# Side-chain edits in a minibinder against a bacterial PIN domain-containing protein

The surface covered by the binder on its target, a bacterial PIN domain-containing protein, was formed by helices and neighboring loops that mix nonpolar side chains with several arginines. The binder was a 65-residue minibinder with three helices and a C-terminal loop. All structures and binding changes described here were predicted by computation, and none was measured.

Target sequence: MAFNPVVAVCDACVLYPFHLRNVIVQAAVDRLFHARWTDAIHDEWMQNLIANTPGLPPDRLMGTKRLMDLALPEARIAGYEQHIPAISLPDPDDRHVAAAAIAAGASTIITWNLRDFPVGALRKHNLVRQTPDAFLADLHEQLPEQTTGSLANARRNLRRSRVSASDFLDILRGQKLTRLAAQIEKHIDDL

Starting binder sequence: MKLTKEEVKEVREVINEYNKPVLKRGYGKDSKYYVSEEEFDELFDGTRQGVIWFVFNIDPEESPF

The predicted pose of the binder on its target:
């Protein structure tokens, strides 16, 4: 029985941290799930990173955005704004994320901000939400070898720093991927 | 999942924009923050996975920015 990858919108808070972005994007490149995002989602994490990182050139982040969209050309969703009026969320400024999920035919919003996406509000649109830790840990339970292999690829993306498997596990813990890190520790030799 | 010639050109344009602030900050082309032609050829295999390896090659804790 073939695994049917989830279609999931990545909220800006998932793309903001460098190491979490690496893991999530690599999982999508490895076809463990179908990542979706919008220019509005990109703008949010990029604006926050510029604001919080003195001296970061905006052109560097525009380059990162261009390469992400080039690596995952199907991830970029447009034409979602028509769905915004039908969505009710605690913060109206989060509606564009759920609208993107509806437009993409996604089932899932990956976010840390669970209170901003109440289960009841999302159920009206046949959506669920998961933290990145829960999402990736569930992937590992379903596809343990493929998910471990994707994390190994994500570690190898850090070629200049030559991060060891042990250091990469600490990186996962630092990204609050605690359930995933506990699962992967048992397979550290495969990283 | 090989890239088109236009997509390869776009990757090179992005790399050039990545290198500009490194040189502007006074780092030389031998700096670990600069992406040399040799490193580009080594990292970039003309595929979408090669783009991802390239994008995440720079550790943010070691970024000059």
């Amino acid at each position: 029985m073939a695994f049917n990858p989830v279609v999931a919108v990545c909220d800006a808070c998932v793309l903001y941290p460098f190491h979490l972005r690496n893991v999530i994007v690599q999982a999508a490149v490895d076809r463990l799930f179908h990542a979706r995002w919008t220019d509005a989602i990109h703008d949010e994490w990029m604006q926050n990173l510029i604001a919080n990182t003195p001296g970061l050139p905006p052109d560097r982040l525009m380059g990162t955005k261009r390469l992400m969209d080039l690596a995952l050309p199907e991830a970029r969703i447009a034409g979602y704004e028509q769905h915004i009026p039908a969505i009710s969320l605690p913060d109206p400024d989060d509606r564009h994320v759920a609208a993107a999920a509806i437009a993409a035919g996604a089932s899932t919003i990956i976010t840390w901000n669970l209170r901003d996406f109440p289960v009841g509000a999302l159920r009206k649109h046949n959506l669920v939400r998961q933290t990145p830790d829960a999402f990736l840990a569930d992937l590992h339970e379903q596809l343990p070898e493929q998910t471990t292999g994707s994390l190994a690829n994500a570690r190898r993306n850090l070629r200049r720093s030559r991060v060891s498997a042990s250091d990469f596990l600490d990186i996962l813990r630092g990204q609050k991927l605690t359930r995933l890190a506990a699962q992967i520790e048992k397979h550290i030799d495969d990283l | 999942m090989k890239l088109t010639k236009e997509e390869v050109k776009e990757v090179r344009e992005v790399i050039n924009e990545y290198n500009k602030p490194v040189l502007k900050r006074g780092y030389g082309k031998d700096s670990k923050y600069y992406v040399s032609e040799e490193e580009f050829d080594e990292l970039f295999d003309g595929t979408r996975q090669g783009v991802i390896w390239f994008v995440f090659n720079i550790d943010p804790e070691e970024s000059p920015f």

Each design was made from, and compared with, the template, meaning the best binder up to that point.

## Design 1: F54L

Binder F54, in helix 3, rested against target L67. According to the prediction, F54L made the binder far better at holding the target. The leucine only grazed target L67, while binder E61 gained a salt bridge with target R21. The aromatic ring may have been too bulky here, although the contacts alone did not explain so large a gain. The edit was carried forward.

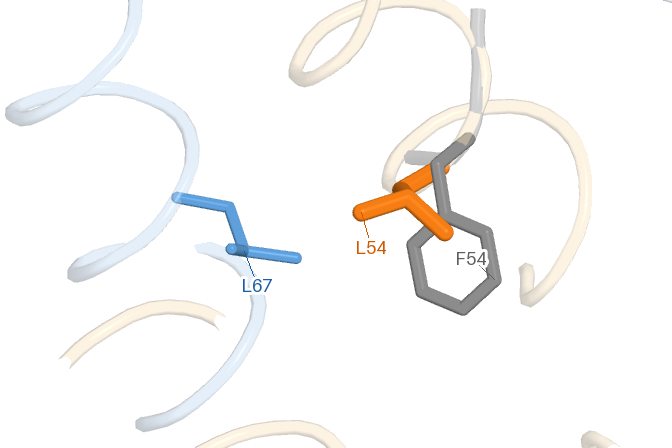
F54L beside target L67, with the old side chain in gray, the new one in orange and the target in blue. Throughout, dashed lines are the polar contacts of just the one model drawn; some don't hold up in repeat predictions, and the text doesn't count them.

## Design 2: N57L

Binder N57, in helix 3, hydrogen-bonded to the backbone of target N157, R159 and R160. Carrying N57L, the binder formed a stronger predicted interaction than the template did. The leucine gave up those bonds and lay against target R160, while binder V51, V55 and F56 gained contacts with target L70, M68 and N157, respectively. Releasing the polar ties may have let helix 3 settle more closely. The edit was kept.

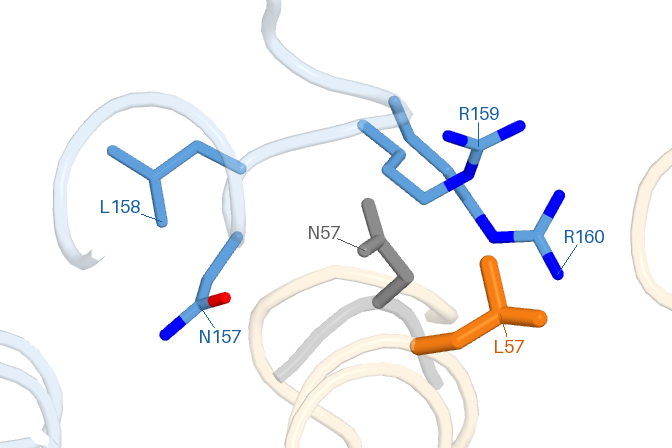
N57L with target N157, L158, R159 and R160.

## Design 3: P60L and E61D

In the binder's C-terminal loop, P60 touched target L56, R60 and L61, and E61 touched target F18. Our calculations indicated that P60L with E61D disfavored complex formation. The leucine only skimmed target F18 and R60, whereas the aspartate stayed on F18 and hydrogen-bonded to its backbone. Losing the snug, rigid proline was a plausible cause, but the edits were not tested separately. Neither was kept.

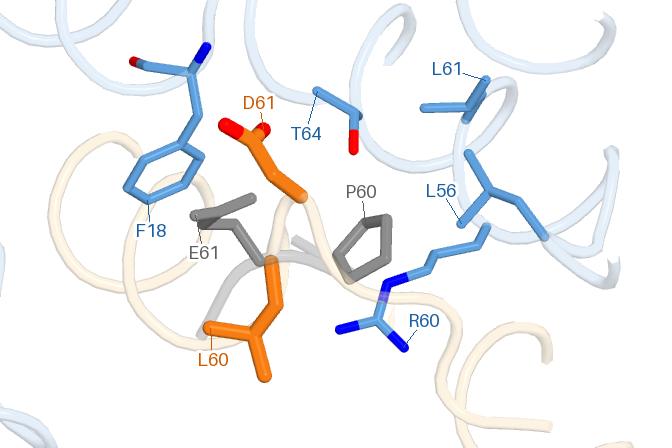
P60L and E61D with target F18, L56, R60, L61 and T64.

## Design 4: W53R

Binder W53, in helix 3, made only glancing contact with target N157. W53R was predicted to leave the binder no better or worse at holding the target. The arginine met the same residue just as lightly, suggesting that neither side chain contributed much. The template was unchanged.

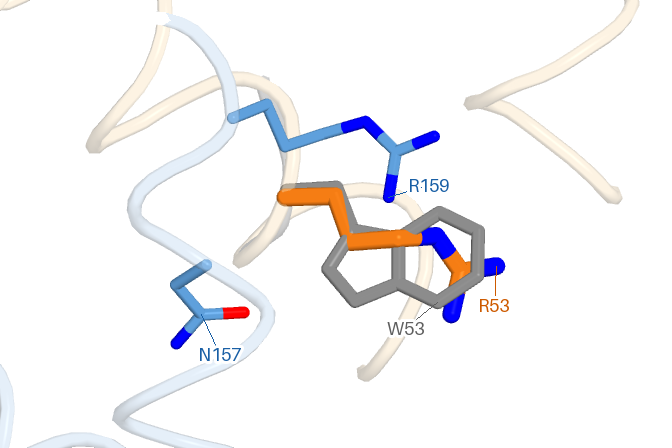
W53R near target N157 and R159.

## Design 5: D59Q

Binder D59, in the C-terminal loop, touched target F18, formed a salt bridge with target R21 and hydrogen-bonded to target T64. With D59Q, the modelled interaction was weaker than the template's. Glutamine reached the same partners, but a hydrogen bond replaced the salt bridge, and binder E62 lost its bonds to the backbone of target R159 and R160. The missing charge, the extra length or both may have been responsible. The edit was dropped.

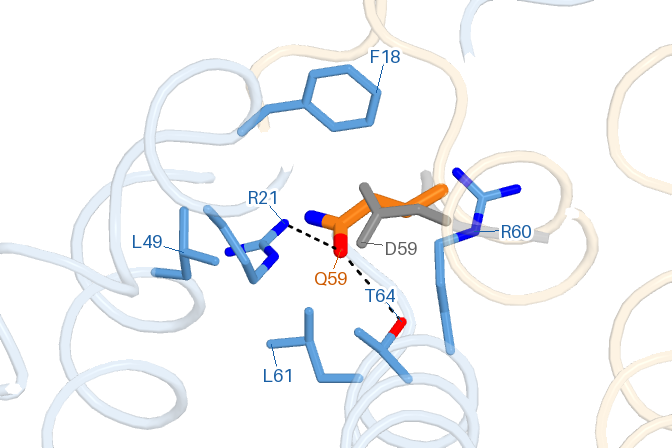
D59Q among target residues including F18, R21 and T64.

## Design 6: I58Y

Binder I58, at the end of helix 3, lay against target G63 and L67, and its backbone hydrogen-bonded to target R60. The calculations indicated that I58Y disfavored complex formation. The tyrosine instead met target R60 and R160, and binder V51, V55 and F56 lost the contacts acquired in design 2. The ring probably did not fit the isoleucine's space and shifted the binder. The template kept I58.

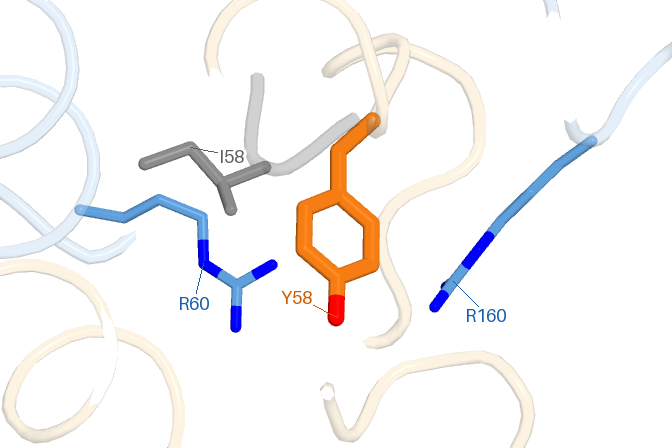
I58Y with target R60 and R160, the old binder superimposed on the new pose.

## Design 7: V14E

Binder V14, in helix 1, sat against target G63, R66 and L67. According to the prediction, V14E made the binder far worse at holding the target. The glutamate formed a salt bridge with target R66, but no longer touched G63, and binder E10 and E13 lost their own bridges to R66. A charge was probably costly on this largely nonpolar patch, and it may have competed with its acidic neighbors. The edit was discarded.

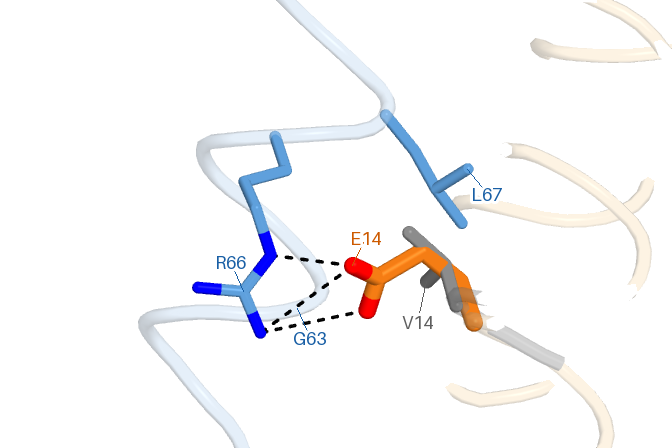
V14E facing target G63, R66 and L67.

## Design 8: P21E and I52V

Binder P21, in helix 1, had no persistent target contact, while I52, in helix 3, touched target V25, V29 and A71. Carrying P21E and I52V, the binder formed a stronger predicted interaction than the template did. The glutamate brushed target P57 and R60, the valine retained only target V29, and binder E17 gained a salt bridge with target R66. Added negative charge near arginines or reduced crowding could have helped, but neither edit could be credited alone. Both entered the template.

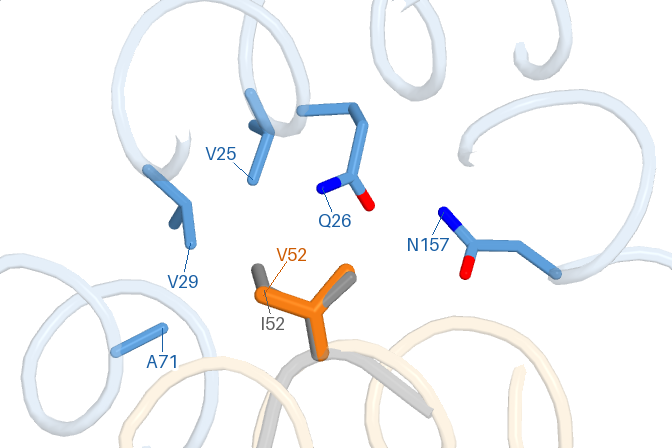
I52V with target V25, Q26, V29, A71 and N157.

## Design 9: E10Y

Binder E10, in helix 1, formed a salt bridge with target R66 and touched target L70. Our calculations indicated that E10Y was neutral toward complex formation. The tyrosine lay against both residues, and binder E13 also lost its bridge to R66. Packing by the ring may have offset the lost charge pairing. The edit was not kept.

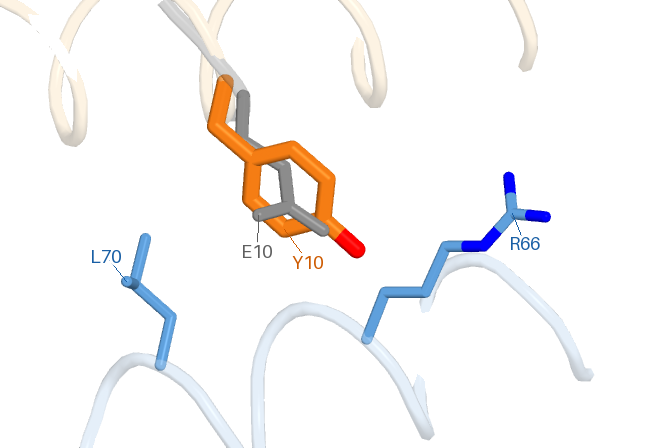
E10Y beside target R66 and L70.

## Design 10: E21M

Binder E21, in helix 1, lightly touched target P57 and R60. In the prediction, E21M made the binder neither better nor worse at holding the target. Methionine made fuller contact, with target D59 and R60, so a negative charge at this position appeared dispensable. The template retained E21.

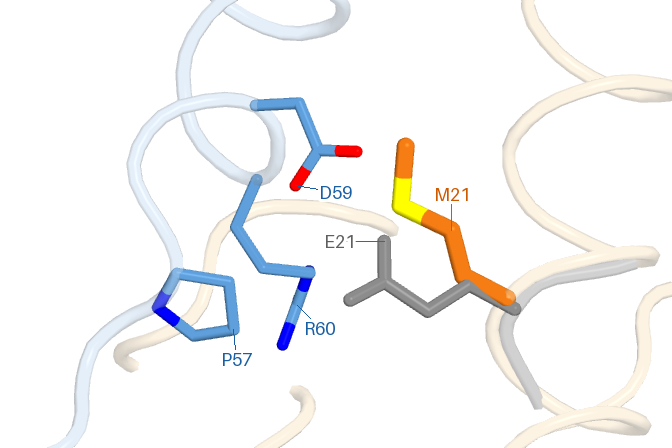
E21M near target P57, D59 and R60.

## Design 11: R48H and L57Y

In helix 3, binder R48 hydrogen-bonded to the backbone of target L70 and touched target A71 and P73, while binder L57 rested on target R160. With R48H and L57Y, the computed interaction roughly matched the template's. The histidine kept only target P73, whereas the tyrosine touched target R159 and R160 and made a backbone hydrogen bond to the latter. The edits may have canceled out, or each may have mattered little. Neither was adopted.

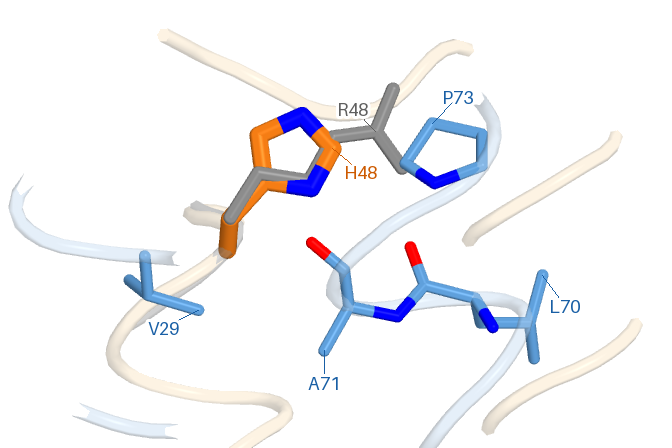
R48H with target V29, L70, A71 and P73.

## Design 12: D59E

Binder D59 still linked the C-terminal loop to target F18, R21 and T64. The calculations indicated that D59E disfavored complex formation. Glutamate preserved the F18 contact and the R21 salt bridge but lost the hydrogen bond to T64, and binder P60 came away from target L56, R60 and L61. Together with D59Q, this suggested that a longer side chain disturbed the loop whether charged or not. Aspartate was retained.

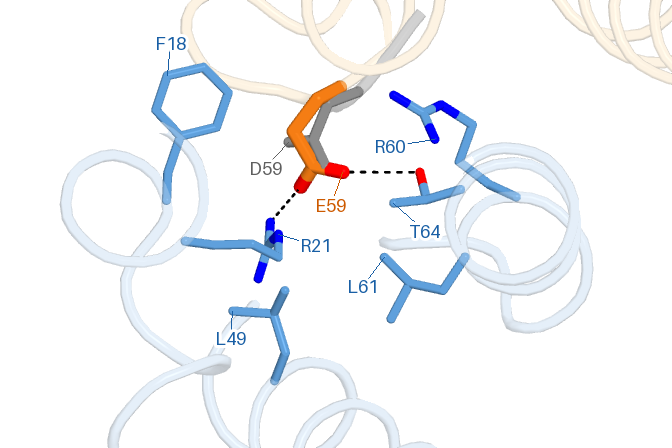
D59E among target residues including F18, R21, R60, L61 and T64.

## Design 13: W53Q

In this template, binder W53 hydrogen-bonded to target N157 and leaned on both it and target R159. W53Q was predicted to leave the binder's hold on the target about the same. Glutamine scarcely reached either residue, while binder V52 gained contact with target V25. The tryptophan's contacts therefore seemed to add little. The template stayed as it was.

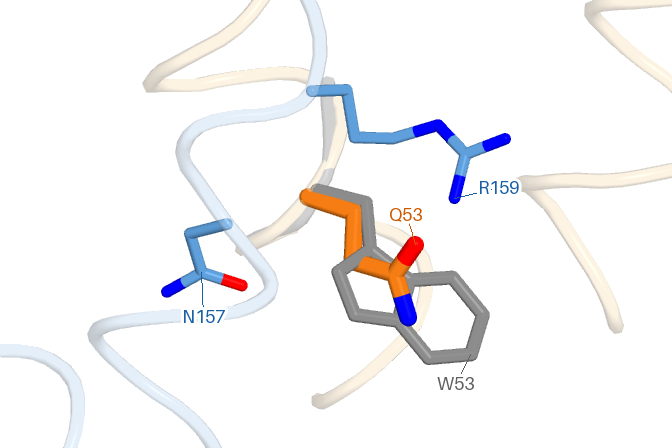
W53Q near target N157 and R159.

## Design 14: E17D

Binder E17, in helix 1, formed a salt bridge with target R66. Carrying E17D, the binder had a predicted interaction on a par with the template's. The shorter aspartate kept the bridge, probably because the flexible arginine could reach either acid. The edit was not carried forward.

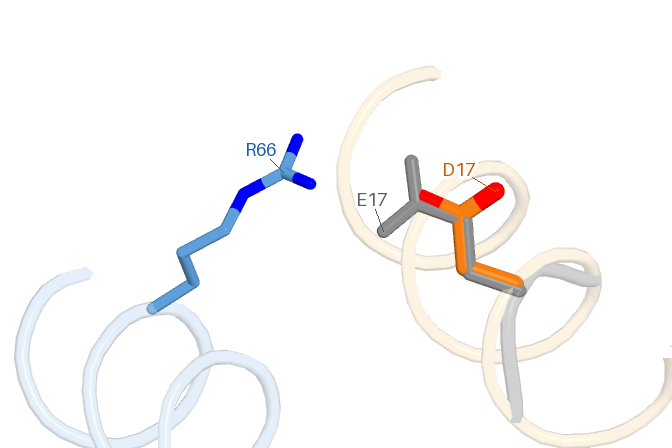
E17D beside target R66.

## Design 15: W53E and L57Y

In helix 3, binder W53 contacted target N157 and R159, and binder L57 contacted target R160. Our calculations indicated that W53E with L57Y was neutral toward complex formation. The glutamate formed a salt bridge with target R159, and the tyrosine repeated its contacts from design 11. The new bridge may have been too exposed to water to add much. Neither edit was kept.

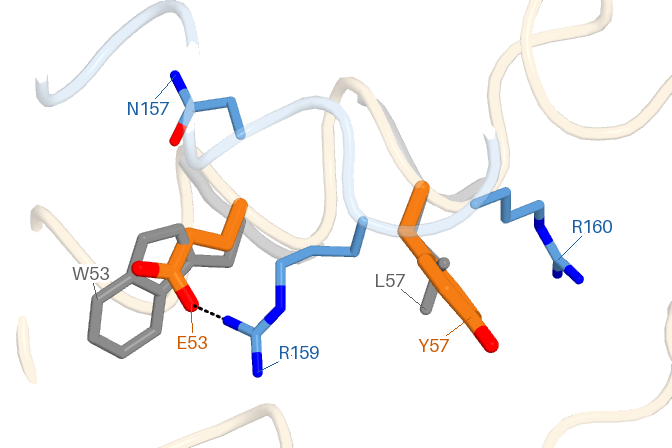
W53E and L57Y with target N157, R159 and R160.

## The final binder: P21E, I52V, F54L and N57L

Design 8 was the best overall, with predicted binding far better than that of the starting binder and a confidently modelled interface.

Final binder sequence: MKLTKEEVKEVREVINEYNKEVLKRGYGKDSKYYVSEEEFDELFDGTRQGVVWLVFLIDPEESPF

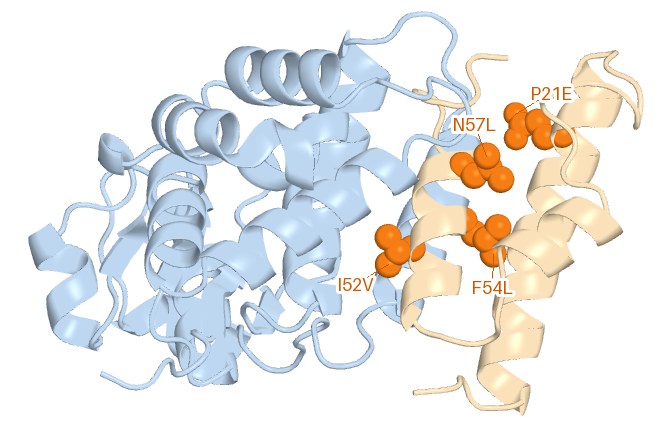
The final complex, with the target in pale blue, the binder in pale orange and side chains that differ from the start as orange spheres.

## What the predictions favored against this target

The predictions favored a compact nonpolar face, with binder V14, V51, V55 and I58 covering the target helix from G63 to A71. Leucine was preferred to phenylalanine at binder position 54 and to asparagine at 57. Binder F56, never edited, spanned target F18, R21, N22, V25 and N157. In the binder's C-terminal loop, position 59 favored the short aspartate, which engaged both target R21 and T64, and the adjacent proline appeared worth preserving.

Acidic side chains at binder positions 10, 13 and 17 paired with target R66, although 10 and 17 tolerated the substitutions tried, as did 21 and 53. Binder E21 and V52 were favored as a pair. The changes to avoid were, above all, a negative charge at binder position 14, followed by a bulky ring at 58 and a longer side chain at 59.